Side-chain replacements in a minibinder against the type A flavoprotein FprA

The target is the type A flavoprotein FprA from Methanosarcinales.

Target sequence: MAKLEIVYFSQLGHTKKMASAIAEGAGSKGVDTTIKPVSMLLSINEIEGTDAIAIGAPTQNSNIPRQVRTLLEKMEGLNLGGMPAAAFGSYGFSGEAPDMISDKLRSMGMDVVGVVRALKKPDETVLAECRKLGEELALKIEG

Starting binder sequence: MKRLRLRVAASTIERVARAQGLTADEALGGILYDMVDFGEVPLNDYVTVWNESHVVINRDPETGDVEALVTLIPEDEQ

Predicted starting complex, target first:
């Protein structure tokens, strides 16, 4: 069964809500989805064993949280070329982190299908975009 | 319920407000949101939802720097 791993860092619940909506979208297409905070990843091998990945993070001073940067660094040691990927996150005013994550994933040869951002609490429009992002990830796993 | 005391430089508030087309209070709220969500202040790993409230409790008379109180309320209590 196709698998999507969704990993996020956030102390507020809003990025987690976005992750849930992505999982809902992917699940509607028959993909088995796991959502974890980055602190709950037991091994980088979980990333290597998935068919697609989505990474969510907040922004501060045009920076990604250190734990997410560390995850991305470890992923560079894996063979992830061609894997479908996405980035997302809630933000307070500018929200650069998802774009920065996307750029890093693309540099690893991954197939980034989209980026979704929410100003603070995601509204229904943003949640619908998250569901669509999950659907797009699921469709890309074909093959 | 959790309350955090956070300090933000006046220059940061002004820069964000100008760049984003926000009032000073809106810019402060966004900055505080990012500070909390980013993990600069440790929170309980399994329970936190911000209700987007803050209160200015002090302004430095010399620099204009702001000290604000941020209240975090679990989503199911809002």

All structures and effects described here are computed, and none comes from a binding measurement.

1. The first candidate is F38→Q. In the binder's second helix, F38 rests against the target's P58, T59, Q60, I64 and P65. Versus the running best, here the starting design, F38→Q is predicted to bind far worse. The model finds no reliable placement for the binder. A polar amide may be hard to accommodate beside this partly nonpolar patch. The replacement is dropped.

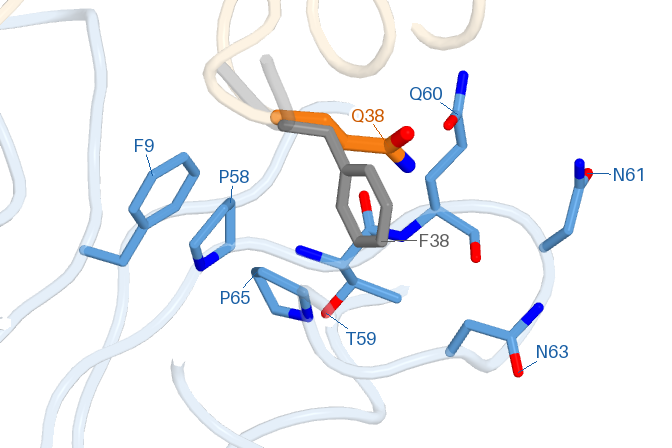
F38→Q, overlaid on the earlier design's pose near target P58, T59, Q60 and P65, with the old side chain gray, the new one orange and target residues blue. Only one of the repeated predictions is pictured each time, with dashes for its possible hydrogen bonds; the text goes by what most predictions agree on, which may be fewer bonds.

2. E52→M alters the binder's second strand, where the glutamate only grazes target H14 and K120. Against the target, the variant is predicted to perform far better than the running best. The methionine lightly brushes target L12, and binder N51 gains a hydrogen bond to target K121. Such light contact hardly explains the gain, but an uncharged side chain may help the strand settle beside L12. This candidate becomes the running best.

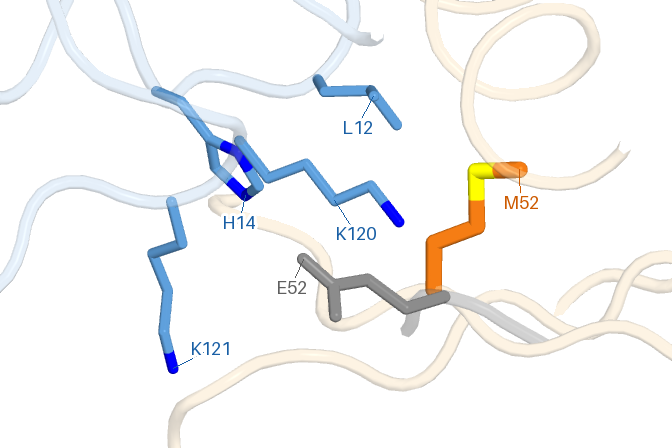
E52→M with target L12, H14, K120 and K121.

3. W50→M lies on the same strand. The tryptophan leans on target L12, while its backbone hydrogen-bonds to target L12 and H14. Our model estimates that the replacement diminishes binding. Methionine keeps all these contacts, so the difference may lie in their quality: a slim, flexible chain probably covers the leucine less well than a broad, rigid ring. W50 stays.

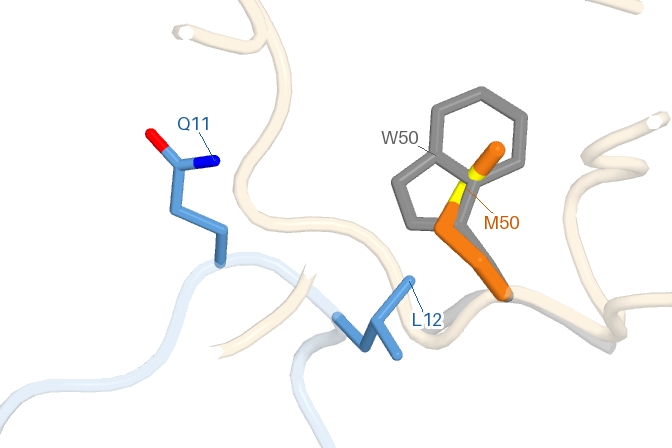
W50→M beside target Q11 and L12.

4. E75→K reverses the charge of a binder loop residue that forms salt bridges with target K17 and K121. Versus the running best, E75→K is expected to bind far worse. No dependable pose emerges. The likely cause is that a positive charge now faces the lysines, turning attraction into repulsion. The glutamate is retained.

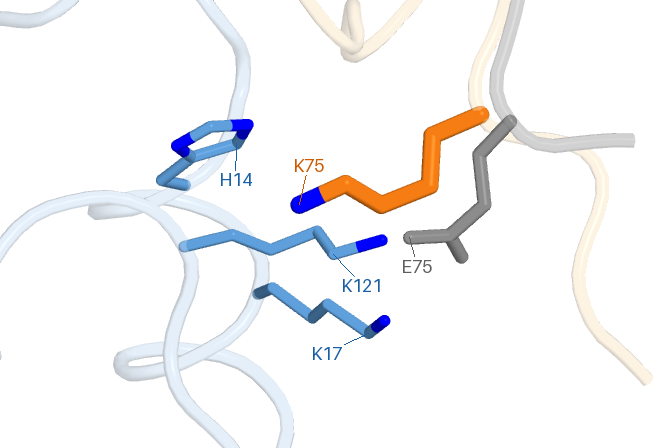
E75→K, superposed on the earlier design's pose, with target H14, K17 and K121.

5. V36→T changes a residue in the binder's second helix that touches target L12 and hydrogen-bonds through its backbone to target Q11. The variant's computed performance is far worse than that of the running best. The model cannot dock it with confidence. Threonine has nearly the shape of valine but swaps a methyl for a hydroxyl, which suggests that the contact with L12 needs to be nonpolar. V36 remains.

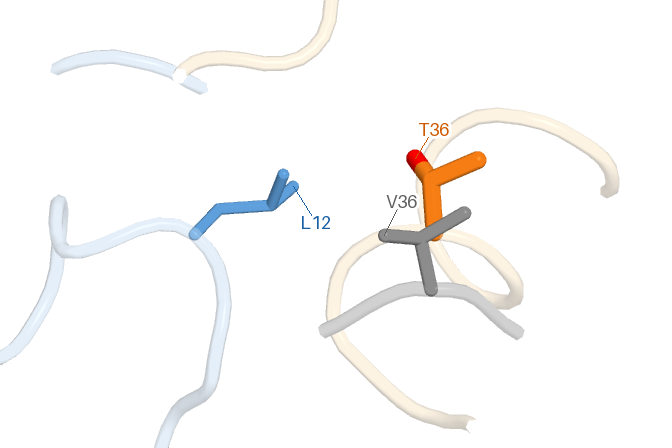
V36→T, set on the earlier design's pose next to target L12.

6. D37→N is next along the helix. The aspartate hydrogen-bonds to target S10 and to the backbone of Q11 and L12, and lies against L12 and P58. Its own backbone also bonds to that of target Q11. Our model estimates that the replacement greatly diminishes binding, and the binder's position becomes uncertain. A carboxylate is well suited to accepting hydrogen bonds from a loop's backbone NH groups. Asparagine removes the charge and turns an acceptor into a donor, probably spoiling that arrangement. The candidate is discarded.

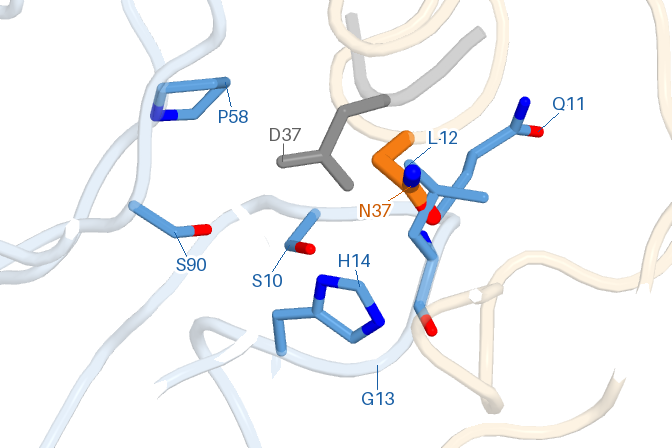
D37→N, overlaid on the earlier design's pose, with target S10, Q11, L12, P58 and S90.

7. Y33→F removes a hydroxyl from the binder's second helix. The tyrosine sits among target L12, H14, Y91, G92 and K120 and hydrogen-bonds to H14 and S90. Versus the running best, Y33→F is predicted to bind worse. The ring keeps its neighbors, but the hydrogen bonds disappear, while binder Y46 gains a backbone hydrogen bond to target Y8. The hydroxyl thus appears to add something that packing alone cannot supply. Y33 is kept.

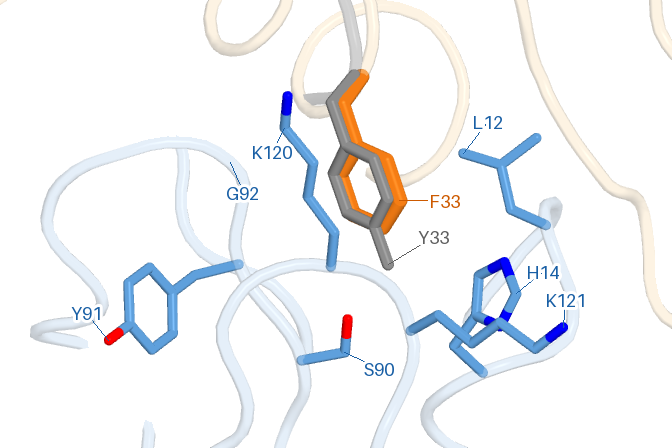
Y33→F among target L12, H14, S90, Y91, G92 and K120.

8. F38→G removes the binder side chain that contacts target P58, T59, Q60, I64 and P65. Against the target, the variant is predicted to perform better than the running best. The glycine backbone hydrogen-bonds to target Q60, and binder E40 loses its hydrogen bond to that residue. The ring is evidently dispensable, so the glutamine result probably reflects what was introduced more than what was lost. Glycine may let the backbone approach the target loop more closely. This candidate, carrying E52→M + F38→G, becomes the running best.

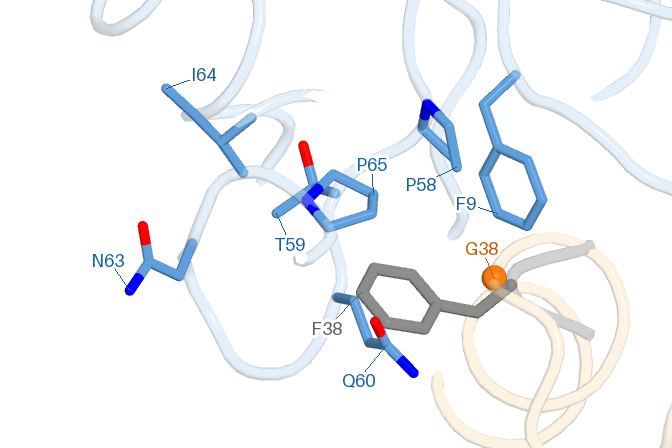
F38→G near target P58, T59, Q60, I64 and P65.

9. D34→H also falls in the binder's second helix, where the aspartate hydrogen-bonds to the backbone of target G92 and touches F93. Our model estimates that the replacement sharply diminishes binding. It yields no trustworthy complex. Histidine is bulkier and lacks the negative charge, so it may be unable to make the same close approach to the backbone. D34 stays.

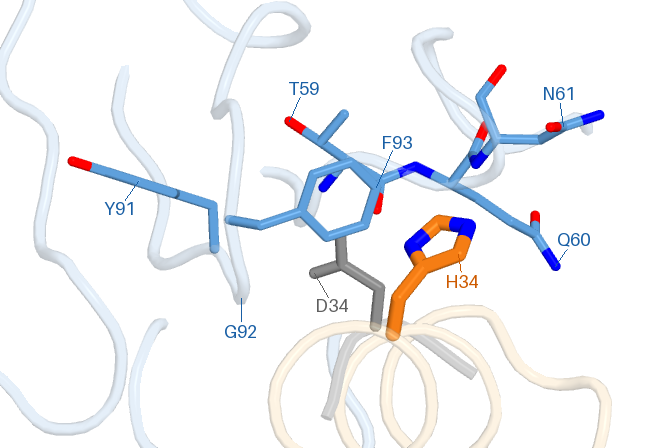
D34→H, superposed on the earlier design's pose, with target T59, Q60, Y91, G92 and F93.

10. A19→K changes a residue in the binder's first helix that has no persistent contact with the target. Versus the running best, A19→K is expected to bind about equally well. The lysine likewise finds no lasting partner, although binder Y33 picks up a packing contact with target S90. The position probably tolerates a long, charged side chain because it lies outside the interface. The replacement is not carried forward.

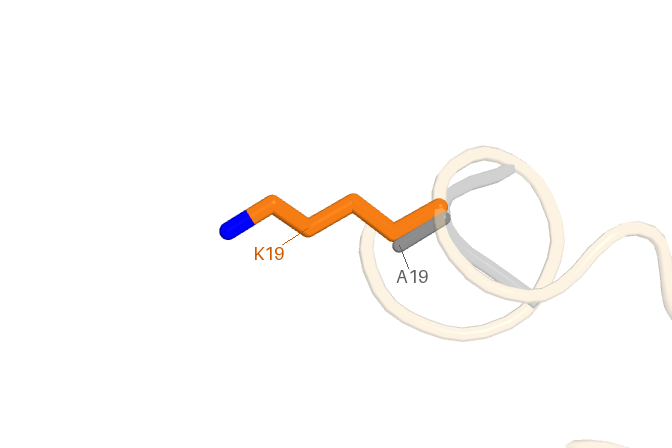
A19→K, with no target residue near enough to be drawn.

11. V36→I enlarges the binder residue that touches target L12 and bonds through its backbone to target Q11. The variant's modelled performance is on par with the running best. Isoleucine preserves both interactions. Set beside the threonine result, this suggests that nonpolar character matters more here than exact size. The running best keeps its valine.

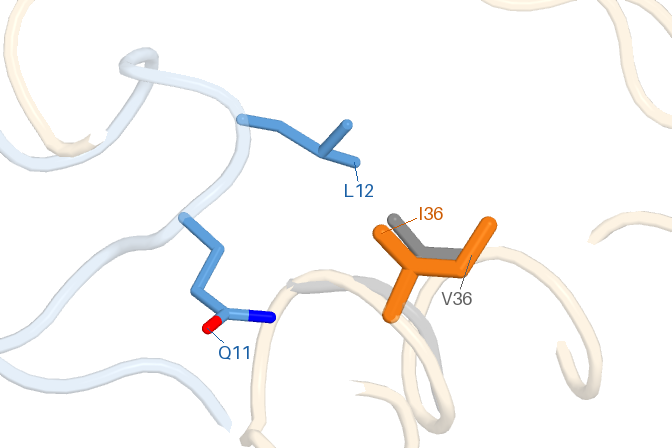
V36→I beside target Q11 and L12.

12. E75→D shortens the binder loop side chain that pairs with target K17 and K121. Our model estimates that the replacement leaves binding essentially unchanged. Aspartate holds the salt bridge to K121 but loses the one to K17. Together with the lysine result, this implies that the sign of the charge counts for more than its reach. E75 is retained.

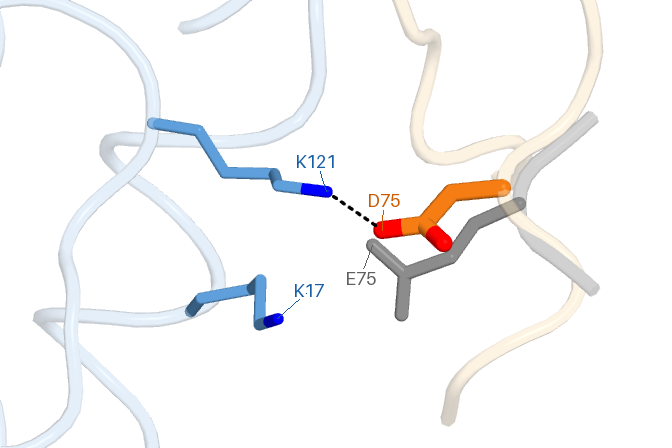
E75→D with target K17 and K121.

13. G30→E adds a side chain in the binder's second helix, where the glycine makes only faint contact with target G92, F93 and K120. Versus the running best, G30→E is predicted to bind far worse. The glutamate presses against G92 and F93, while binder I31 loses contact with target F93 and binder Q20 with target S94. The added bulk and charge probably push this loop away from its other partners. The candidate is rejected.

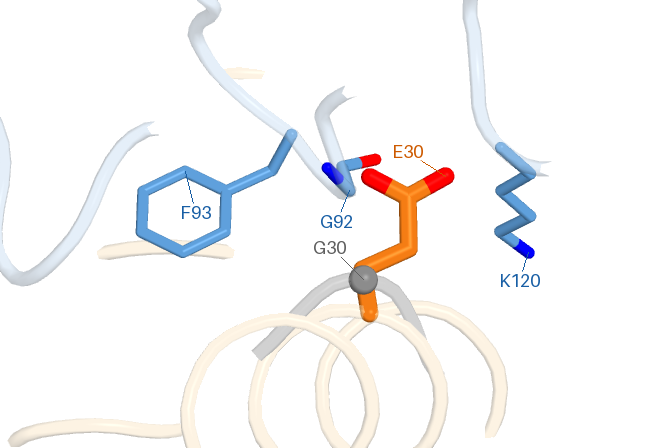
G30→E next to target G92, F93 and K120.

14. L72→E alters the binder's third strand, where the leucine lies against target L12. The variant is predicted to perform far worse than the running best, and the model settles on no convincing binding mode. Burying a carboxylate against a leucine is costly, and it probably disrupts the nonpolar cluster that binder V36, W50 and L72 form around L12. L72 stays.

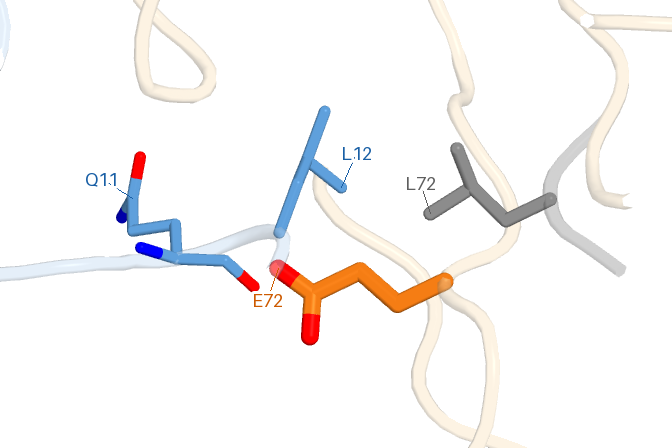
L72→E beside target Q11 and L12.

15. L43→F changes a binder loop residue that touches target Q11 and hydrogen-bonds to it through the backbone. Our model estimates that the replacement greatly diminishes binding. Phenylalanine still touches Q11, but the hydrogen bond is gone, as is that between binder D37 and target S10. Binder T48 takes over from V49 against target G13 and K17, and V49 gains a backbone hydrogen bond with target L12. The larger ring seems to shift the binder along the target loop. The replacement is dropped.

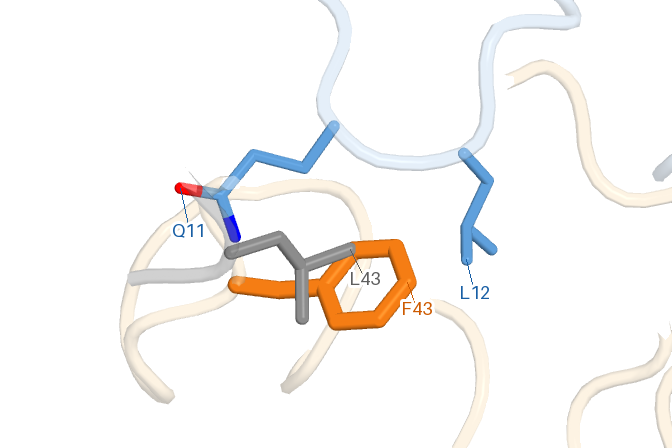
L43→F near target Q11 and L12.

16. V49→D places a charge in the binder's second strand, where the valine rests against target G13 and K17. Versus the running best, V49→D is expected to bind far worse. Aspartate keeps the G13 contact and forms a salt bridge with target K16. Binder D34, Y46 and M52 gain contacts with target T59, S39 and L12, respectively. However, binder D37 loses its hydrogen bonds to target S10 and S90 and its backbone pairing with Q11. The new salt bridge apparently comes at the cost of a more valuable network. V49 is kept.

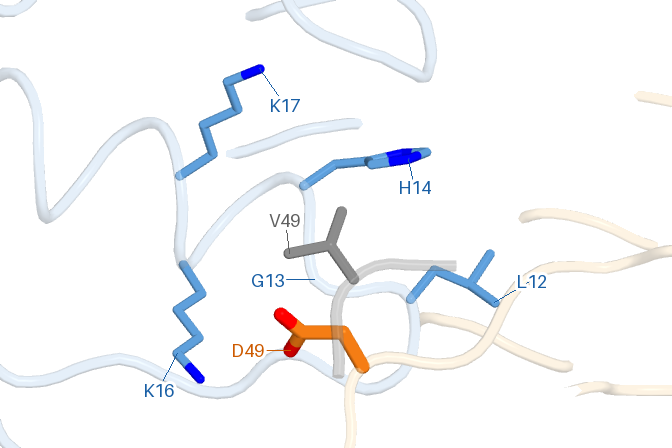
V49→D with target G13, H14, K16 and K17.

The best design overall is candidate 8, E52→M + F38→G. It is predicted to bind far better than the starting design, and its interface is modelled with confidence.

Final binder sequence: MKRLRLRVAASTIERVARAQGLTADEALGGILYDMVDGGEVPLNDYVTVWNMSHVVINRDPETGDVEALVTLIPEDEQ

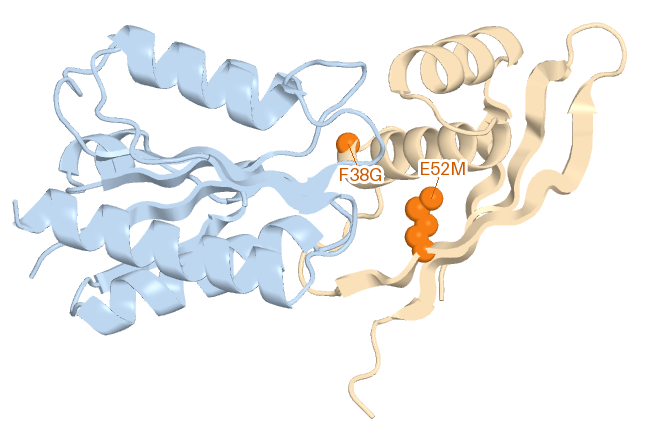
The whole final complex, with the target pale blue, the binder pale orange and the side chains that differ from the start shown as orange spheres.

The predictions favor a binder that grips the target's S10–G13 loop with both polar and nonpolar groups. Binder D37 supplies a carboxylate for S10 and the loop backbone, and the backbones of binder V36, V41 and L43 bond to target Q11. Target L12 is best surrounded by nonpolar binder side chains: valine or isoleucine at 36, tryptophan at 50 and leucine at 72. Nearby, the model prefers leucine at binder position 43, valine at 49 and methionine at 52.

Around target S90–F93, the predictions favor binder Y33 with its hydroxyl, D34 against the G92 backbone, and glycine at 30, with binder V16, Q20 and I31 contacting F93. Glycine at binder position 38 suits the loop around target Q60, and either acidic residue at 75 suits the region of target K17 and K121. The changes to avoid, by these predictions, are polar groups against target L12, a positive charge facing those lysines, extra bulk at binder positions 30, 34 and 43, and any replacement that disturbs the hydrogen bonds of binder D37.